# Redesigning an antibody Fv against a bacterial carrier domain

Target, Carrier domain-containing protein, from Bacteria: MHANKDEIFHELKKVMHELFEIDPNTIQLDSNLYDALDLDSIDAVDLIAHLQTLTGRKFNPEEFKSVRLVSDVIDVIYNELNK

Starting antibody, heavy then light chain, each numbered sequentially from its own first residue: VH: EVQLQQSGPELVKPGASVKMSCKASGYTFTDDYFHWVKQKPGQGLEWIGYIYRDSGSAKYNEKFKGKATLTSDKSSSTAYMELSSLTSEDSAVYYCARDSPKIYWGQGTLVTVSA VL: DIVMTQSPATLSVTPGDRVSLSCRASQSKNVVIHWYRQKSHESPRLLIKYGSTLESGIPSRFSGSGSGSDFTLSINSVEPEDVGVYYCQNWFLGPTTFGSGTKLEIK

Computed backbone of the complex, before any changes:
């Protein structure tokens, strides 16, 4: 079974609401995680840990170093889940 | 208060079709999907499929392809399921559910297929 | 399609008992489960999400554990209101297959 990006986006919005109290209706694919959504490096660690719980997969933190947008997060997840 | 209100019970003849509705109210999260579940009397839950309200994209359990058709109306926050070519095996309660911000279930729609 | 197998089919217990309900998936990859309870004449209610996270408003006597293909719902002291049918559902990035269900009864 292969995951699609719409499903990943939906789940990511739920995660960001649950962890960071961000209104999911304000989250867009081109939202900047740090500038628009006000996350910091500690928040990024929490996000990665929660994504591992949601997917049952281990993510290498190095895969997230260049991530800036919501769509970048989705791409990392998509590539891992469709290997 | 978040609520899912489903349409009322249906008594239909074999070979006919039925279309039921599931209307959401009280939600602040608009980009979400509706999923549908079948339960025959005294039996377990059987996943039918889901539809995203905004895009209209749907995913089906293979068993229900050709039997169920999922549609949605973005402006009314209403999802629909149509069951075609009804047989006695289609007699069941049909639930709708939504997943945001929590999983909420409708009250179910009873469909009875009787000759 | 992933098959979810629950055991036992029926479990008869005395109030205060500790019980464990099993859910097994046909594969270990891409399986993340939710647990539901359905009481007679009611819609299902979510108890545990993502294998082990307790849903708000659910008593702490419920817990979930397991990973890969093998998952367990535990009730550490069964109460009479816990009678019902318990379902697992594969929720890998959205809802799919339900397990066959375990009926919990009071002796």
């Amino acid at each position: 079974m292969h995951a699609n990006k719409d499903e990943i986006f939906h789940e990511l919005k739920k995660v960001m609401h649950e962890l960071f109290e961000i209104d999911p209706n304000t989250i867009q694919l081109d939202s900047n995680l740090y500038d628009a959504l006000d996350l910091d490096s500690i928040d990024a660690v929490d996000l990665i840990a929660h994504l591992q719980t949601l997917t049952g997969r281990k993510f290498n933190p190095e895969e997230f170093k260049s991530v800036r947008l919501v769509s970048d997060v989705i791409d990392v997840i998509y590539n891992e889940l469709n290997k | 208060e978040v609520q899912l209100q489903q349409s009322g019970p249906e008594l239909v003849k074999p070979g006919a079709s039925v279309k039921m509705s599931c209307k959401a109210s009280g939600y602040t999260f608009t980009d979400d999907y509706f999923h549908w579940v079948k339960q025959k009397p005294g039996q377990g839950l059987e996943w039918i499929g889901y539809i995203y309200r905004d895009s209209g994209s749907a995913k089906y359990n293979e068993k229900f392809k050709g039997k169920a058709t999922l549609t949605s109306d973005k402006s009314s926050s209403t999802a629909y399921m149509e069951l075609s070519s009804l047989t006695s095996e289609d007699s069941a309660v049909y639930y709708c559910a939504r997943d945001s911000p929590k999983i909420y279930w409708g009250q179910g729609t009873l469909v009875t297929v009787s000759a | 399609d992933i098959v979810m197998t629950q055991s036992p089919a029926t479990l008869s217990v005395t109030p205060g008992d500790r019980v464990s309900l099993s859910c097994r998936a046909s594969q270990s990859k891409n399986v993340v489960i939710h647990w539901y309870r359905q009481k007679s004449h009611e819609s299902p209610r979510l108890l545990i999400k993502y294998g082990s996270t307790l849903e708000s408003g659910i008593p702490s006597r419920f817990s979930g554990s397991g990973s890969g293909s093998d998952f367990t719902l535990s009730i550490n002291s069964v109460e009479p209101e816990d009678v019902g049918v318990y379902y697992c559902q594969n929720w890998f990035l959205g809802p799919t297959t339900f397990g066959s269900g375990t009926k919990l009864e009071i002796k």

Every structure and every binding outcome below is computed, not measured in a laboratory.

## Step 1: heavy F29S

Q: Would you be able to tell me whether heavy F29S damages the interface between this binder and the target?

A: No, predicted binding likely holds, and the parent sequence stays as it is. In CDR-H1, heavy F29 lies against target H10, K13 and P24. S29 gives up that contact and hydrogen-bonds to target N25 instead. Light L93 also loses its contact with target A3. A plausible reading is that the new polar contact roughly pays for the lost hydrophobic one.

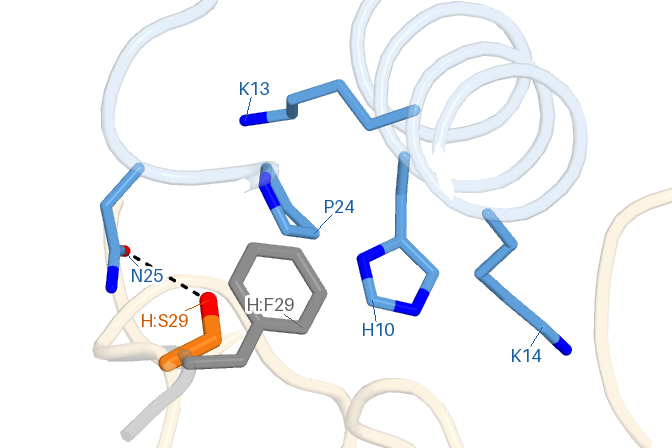
Heavy F29S in close-up, with the old side chain gray, the new one orange and target residues including H10, K13, P24 and N25 blue. Each close-up shows one of several predicted models, with close polar atoms joined by dashes; a bond that most other predictions lack is treated as absent in the text.

## Step 2: light Y50R

Q: Is the light Y50R variant predicted to be the better binder here?

A: Yes, it is predicted better, and R50 joins the parent sequence. In CDR-L2, light Y50 hydrogen-bonds to target E11 and rests on L54. R50 keeps the L54 contact, gives up E11, and gains a salt bridge with E18 plus a hydrogen bond and packing at T53. The likely benefit is charge: arginine is positive and E18 is negative.

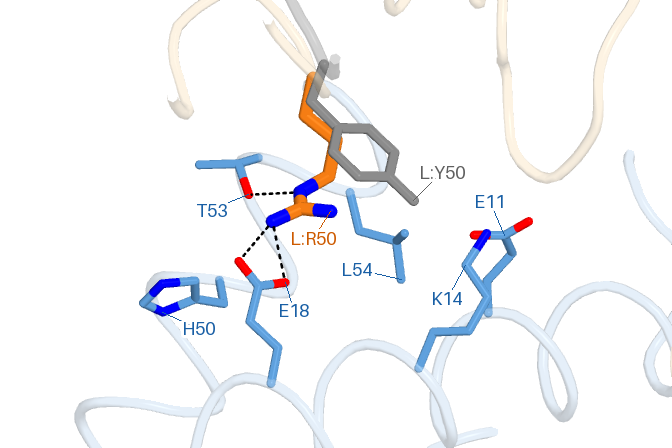
Light Y50R in close-up, with target residues E11, E18, T53 and L54 among those drawn.

## Step 3: heavy P101L

Q: I'm deciding whether to order the heavy P101L variant of this binder. Does it bind the target better or worse than the parent sequence?

A: Better; predicted binding improves, and L101 is carried forward. Heavy P101, in CDR-H3, makes only slight contact with target H17. L101 packs against both H17 and P24, probably because leucine offers a larger, more flexible hydrophobic side chain. Elsewhere, heavy Y33 gains a hydrogen bond to the backbone of target D6, while light R50 loses its packing on T53.

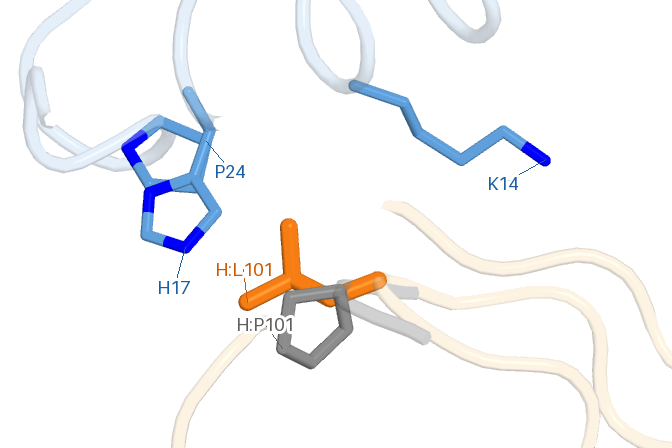
Heavy P101L in close-up, with target residues K14, H17 and P24 drawn.

## Step 4: heavy D99M + light L93I

Q: Please excuse the basic question, but what does heavy D99M + light L93I do to affinity for the target?

A: It is predicted to reduce it sharply, so the parent sequence stays. In the parent, heavy D99 of CDR-H3 hydrogen-bonds to target H10 and forms a salt bridge with K14, despite sitting near the like-charged E11. Light L93 of CDR-L3 packs against A3, E11 and L54. The model finds no trustworthy placement for the variant. Methionine cannot replace aspartate's charge, which may matter, but the two substitutions are not separated here.

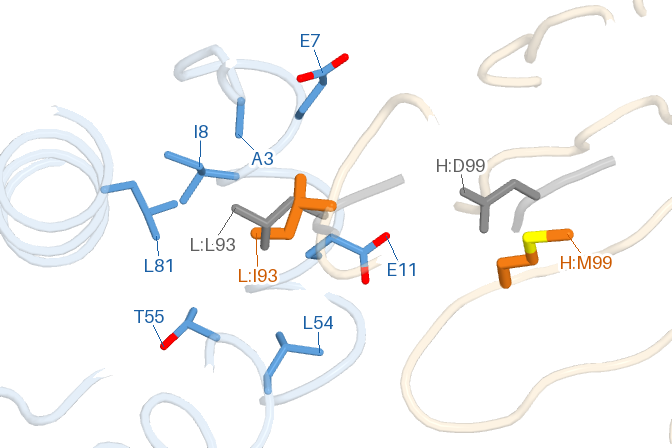
Light L93I and heavy D99M in close-up, with target residues including A3, E11, L54 and L81 drawn.

## Step 5: heavy K59W

Q: Does heavy K59W undermine what the parent sequence already does well against the target?

A: Yes, it is predicted to undermine it, and K59 is kept. Heavy K59, in CDR-H2, forms a salt bridge with target E7. W59 only grazes that residue. Light R50 regains packing on T53, but this does not rescue the prediction. The probable cost is the lost positive charge: tryptophan is large, but neutral.

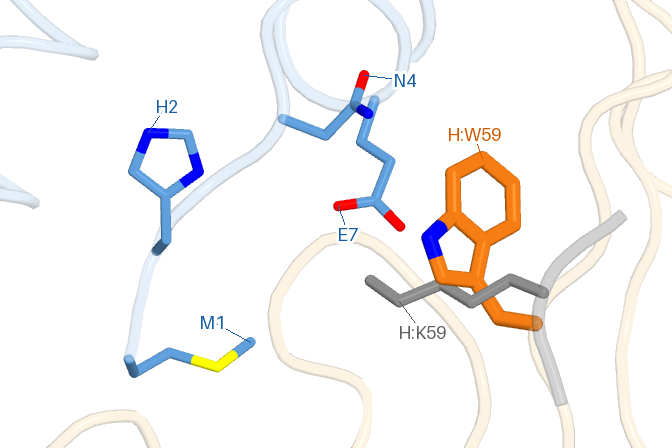
Heavy K59W in close-up, with target residues M1, H2, N4 and E7 drawn.

## Step 6: heavy Y33I + heavy L101V

Q: Up, down, or flat: binding after heavy Y33I + heavy L101V?

A: Up, by prediction, and both substitutions enter the parent sequence. In CDR-H1, I33 keeps the contact with target H10 but loses the hydrogen bond that Y33 makes to the backbone of D6. In CDR-H3, V101 still packs against H17 and P24. Nearby, heavy Y27 gains a hydrogen bond to D23, T30 gains one to N25, and F29 packs on H10. These gains may outweigh the lost bond, though the pair leaves the credit undivided.

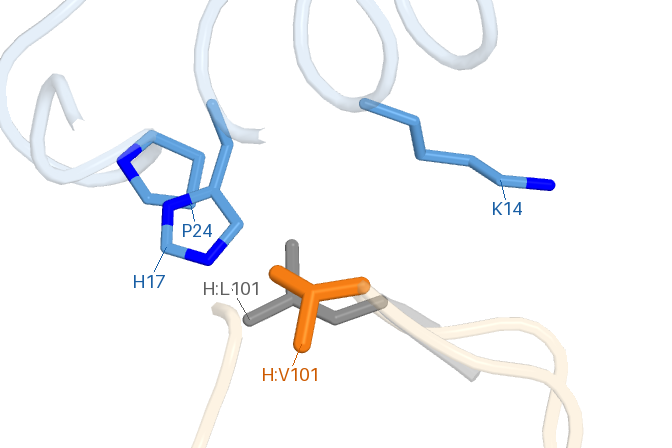
Heavy L101V in close-up, with target residues K14, H17 and P24 drawn.

## Step 7: light W91F + light L93Q

Q: Would you be able to tell me whether light W91F + light L93Q damages the interface between this binder and the target?

A: Yes, predicted binding likely suffers, and badly; the parent sequence stays. Both positions are in CDR-L3. Light W91 hydrogen-bonds to target E11, and L93 packs against A3, E11, L54 and L81. The variant has no reliable modelled placement, so its new contacts cannot be read. Polar glutamine is a doubtful substitute for leucine beside L54 and L81, but the pair does not show which substitution does the harm.

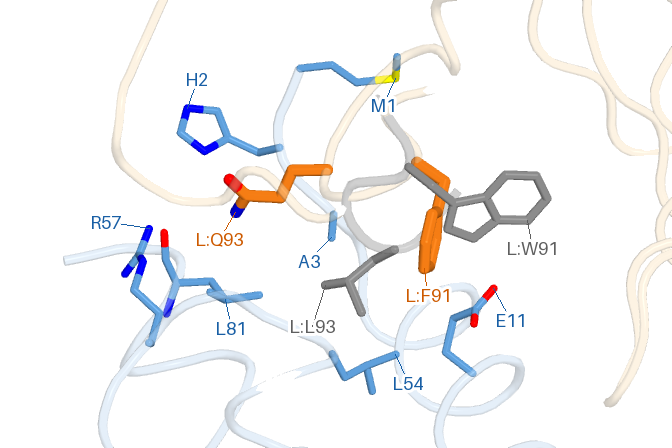
Light L93Q and W91F in close-up, the variant laid onto the earlier design's pose, with target residues including A3, E11, L54 and L81 drawn.

## Step 8: heavy T28K + heavy D99N + light L93R + light G94S

Q: Is the heavy T28K + heavy D99N + light L93R + light G94S variant predicted to be the better binder here?

A: No, it is predicted far worse, and none of the four is kept. The parent's T28 makes a backbone hydrogen bond to target N25, D99 holds H10 and K14, L93 sits among A3, E11, L54 and L81, and G94 lies near E11. The model places none of the replacements dependably. Losing the negative charge facing K14 is one likely contributor, but four simultaneous changes cannot be untangled.

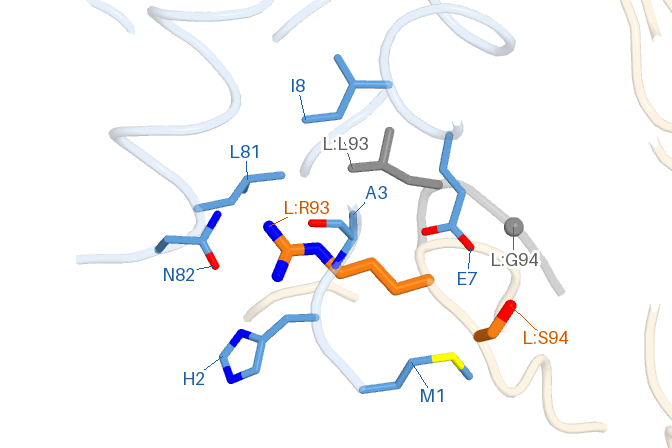
Light L93R and G94S in close-up, the variant laid onto the earlier design's pose, with target residues including M1, A3, I8 and L81 drawn.

## Step 9: heavy Y52K

Q: I'm deciding whether to order the heavy Y52K variant of this binder. Does it bind the target better or worse than the parent sequence?

A: Worse; predicted binding drops steeply, and Y52 stays. This CDR-H2 tyrosine hydrogen-bonds to the backbone of target D6, and the lysine variant has no dependable pose. Here a single substitution carries the whole loss. The reason is less clear: a positive charge near D6 and E7 might look attractive, so the contacts alone don't explain the size of the drop.

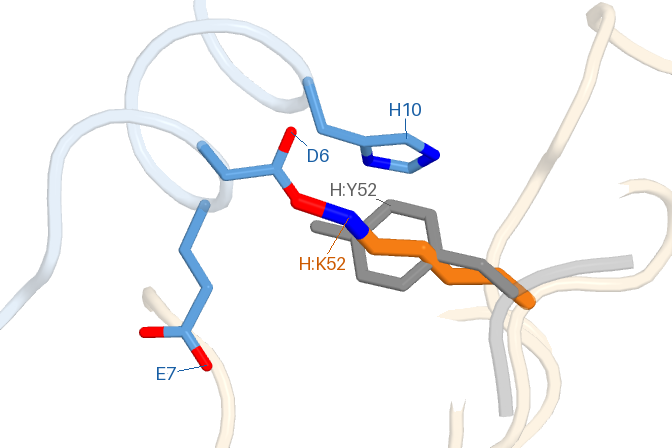
Heavy Y52K in close-up, with target residues D6, E7 and H10 drawn.

## Step 10: heavy F29D + heavy S100E

Q: Please excuse the basic question, but what does heavy F29D + heavy S100E do to affinity for the target?

A: It is predicted to reduce it, and the parent sequence stays. F29 packs against target H10, K13 and P24, while D29 merely approaches N25. E100, in CDR-H3, sits near H10 and K14 without a firm contact. Hydrogen bonds from heavy Y27, T28 and T30 to D23 and N25 also disappear, outweighing new packing by Y52 and D99. Swapping a hydrophobic ring for a small charged group probably hurts, but S100E may share the blame.

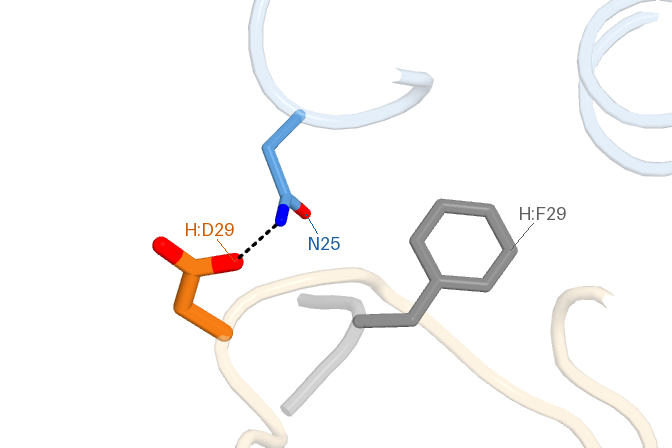
Heavy F29D in close-up, the old binder laid onto the new pose, with target residue N25 drawn.

## Step 11: heavy F29S + heavy S100Y + light T53I + light F92D

Q: Does heavy F29S + heavy S100Y + light T53I + light F92D undermine what the parent sequence already does well against the target?

A: Yes, it is predicted to undermine it severely, so nothing is carried forward. Heavy S29 and Y100 both hydrogen-bond to target N25, and Y100 also packs on P24. Yet light F92 gives up T55 and L81, with D92 only near M1, and light I53 has no lasting contact. Bonds from heavy Y27, T28 and T30 vanish too. Aspartate suits a hydrophobic spot poorly, a likely part of the loss but not an isolated one.

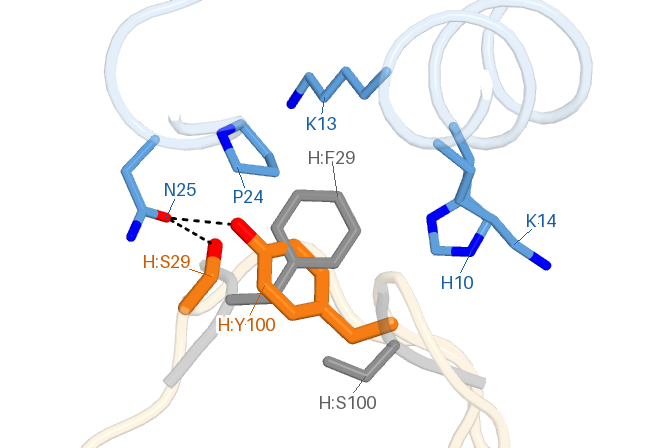
Heavy F29S and S100Y in close-up, with target residues including H10, K13, P24 and N25 drawn.

## Step 12: heavy D31N

Q: Up, down, or flat: binding after heavy D31N?

A: Down, by prediction, and D31 stays. In CDR-H1, D31 forms a salt bridge with target K13 and hydrogen-bonds to H10. N31 keeps only a faint contact with H10. Heavy D99 also loses packing on H10, while F29 gains some on K14. Asparagine is close to aspartate in size but uncharged, so the missing negative charge is the likeliest cause.

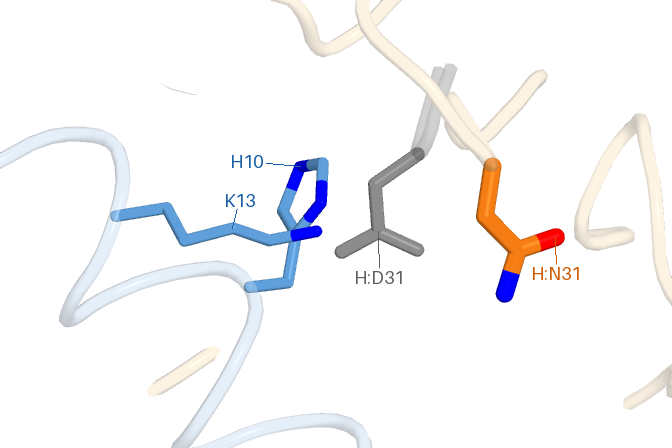
Heavy D31N in close-up, with target residues H10 and K13 drawn.

## Step 13: heavy S100R + light R50Y

Q: Would you be able to tell me whether heavy S100R + light R50Y damages the interface between this binder and the target?

A: Yes, predicted binding likely suffers a large loss, and the parent sequence stays. Light Y50 hydrogen-bonds to target E11 and K14 and keeps L54, but the salt bridge with E18 and the contacts with T53 go. Heavy R100 remains only loosely near K14. Losing arginine's charge opposite E18 is a reasonable suspect, although R100, positive like K14, may contribute.

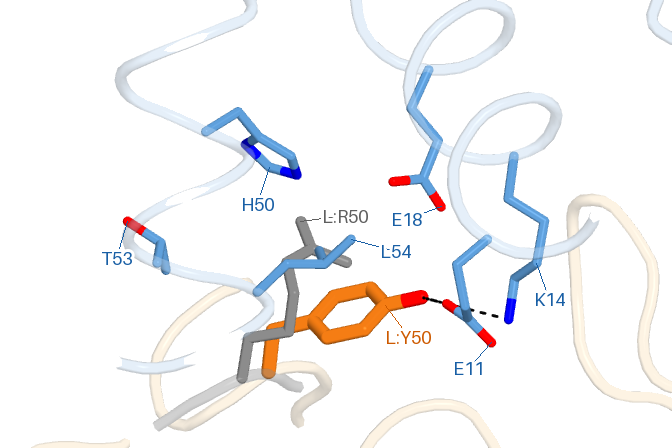
Light R50Y in close-up, with target residues including E11, K14, E18 and T53 drawn.

## Step 14: heavy S100W + heavy V101L

Q: Is the heavy S100W + heavy V101L variant predicted to be the better binder here?

A: No, it is predicted far worse, and S100 and V101 stay. On paper, the contacts grow: W100 packs against target H10, K13, K14 and P24, and L101 reaches K14, H17 and E18. Meanwhile, heavy Y27 loses its hydrogen bonds to D23 and N25, and T28 loses its own to N25. Tryptophan's bulk may disturb the neighboring loop, but the contacts don't settle the matter.

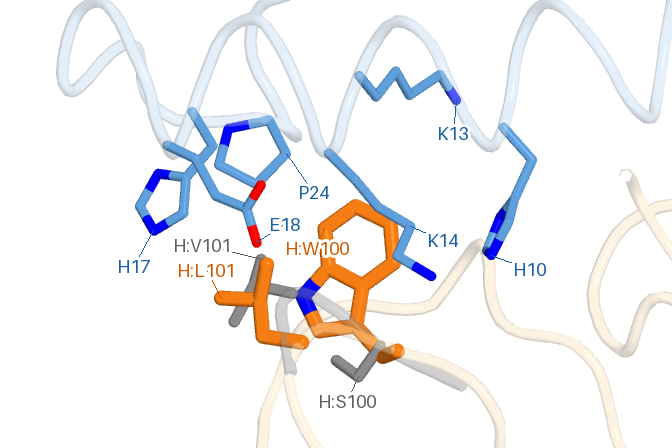
Heavy V101L and S100W in close-up, with target residues including K13, K14, H17 and P24 drawn.

## Step 15: heavy Y52F + heavy S57N + light W91F + light F92L

Q: I'm deciding whether to order the heavy Y52F + heavy S57N + light W91F + light F92L variant of this binder. Does it bind the target better or worse than the parent sequence?

A: Better; predicted binding improves, and all four join the parent sequence. Heavy F52 trades a hydrogen bond to the D6 backbone for packing on D6, and N57 comes near the same residue. Light F91 packs on E11 in place of a hydrogen bond, and L92 keeps T55 and L81. The replacements at 52, 91 and 92 all remain hydrophobic, which may be why the contacts survive. No single one earns the credit.

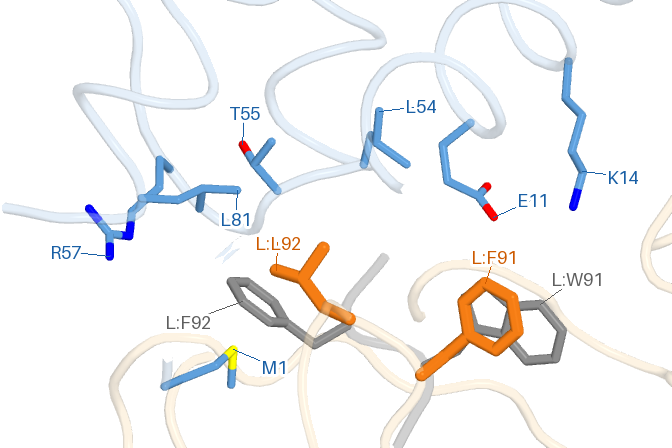
Light F92L and W91F in close-up, with target residues including E11, L54, T55 and L81 drawn.

## Step 16: light G51T + light T96N

Q: Please excuse the basic question, but what does light G51T + light T96N do to affinity for the target?

A: It is predicted to raise it, and both substitutions are carried forward. Neither position, in CDR-L2 or CDR-L3, touches the target before or after. The changes appear elsewhere: heavy N57 hydrogen-bonds to D6, the S100 backbone bonds to K14, and light I2 packs on M1, while light N30 loses a hydrogen bond to R57. Any benefit is presumably indirect, and the contacts don't show how it arises.

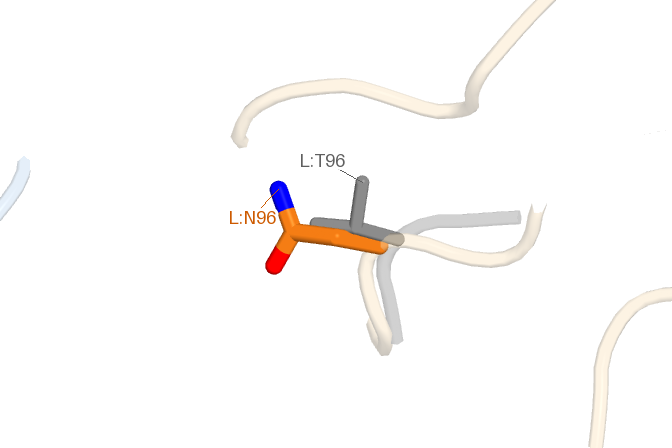
Light T96N in close-up, with no target residue near enough to be drawn.

## The resulting design

The design from Step 16 is the overall best, predicted far better than the starting antibody. It carries heavy Y33I, Y52F, S57N and P101V, and light Y50R, G51T, W91F, F92L and T96N.

Final antibody, heavy then light chain: VH: EVQLQQSGPELVKPGASVKMSCKASGYTFTDDIFHWVKQKPGQGLEWIGYIFRDSGNAKYNEKFKGKATLTSDKSSSTAYMELSSLTSEDSAVYYCARDSVKIYWGQGTLVTVSA VL: DIVMTQSPATLSVTPGDRVSLSCRASQSKNVVIHWYRQKSHESPRLLIKRTSTLESGIPSRFSGSGSGSDFTLSINSVEPEDVGVYYCQNFLLGPNTFGSGTKLEIK

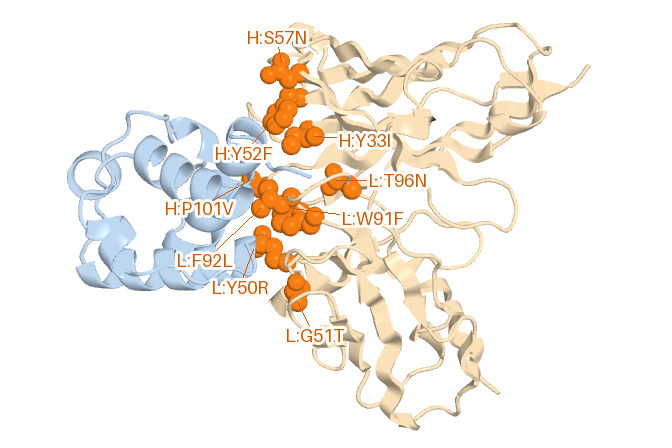
The whole final complex, target pale blue and binder pale orange, with side chains that differ from the start shown as orange spheres.

## What this target wants from a binder

The predictions favor matching charge to charge. Heavy D31 faces target K13, and its loss alone is costly. Heavy K59 faces E7, and neutral tryptophan fails there. Light R50 faces E18: arginine improves on tyrosine, and the set that restores tyrosine fares badly. Heavy D99 faces H10 and K14; both sets that neutralize it collapse, though always with other changes.

They also favor hydrophobic side chains where the target offers such surface. Heavy 101 does well with leucine or valine against H17. Heavy 52 accepts phenylalanine within a successful set, but not lysine. Light 91 tolerates phenylalanine in one set, and light 92 takes leucine in the same set, while aspartate at 92 appears only in a failure. Leucine at light 93 is worth keeping, since every set that replaces it fails. Heavy F29 is less strict: serine alone is neutral, though aspartate appears in a weaker pair.

Leave heavy S100 small. Glutamate, tyrosine, arginine and tryptophan all appear in losing sets, never alone, so the warning is firm but not proven. Finally, avoid judging by contact count: added bulk can accompany a worse prediction, and substitutions far from the target can accompany a better one.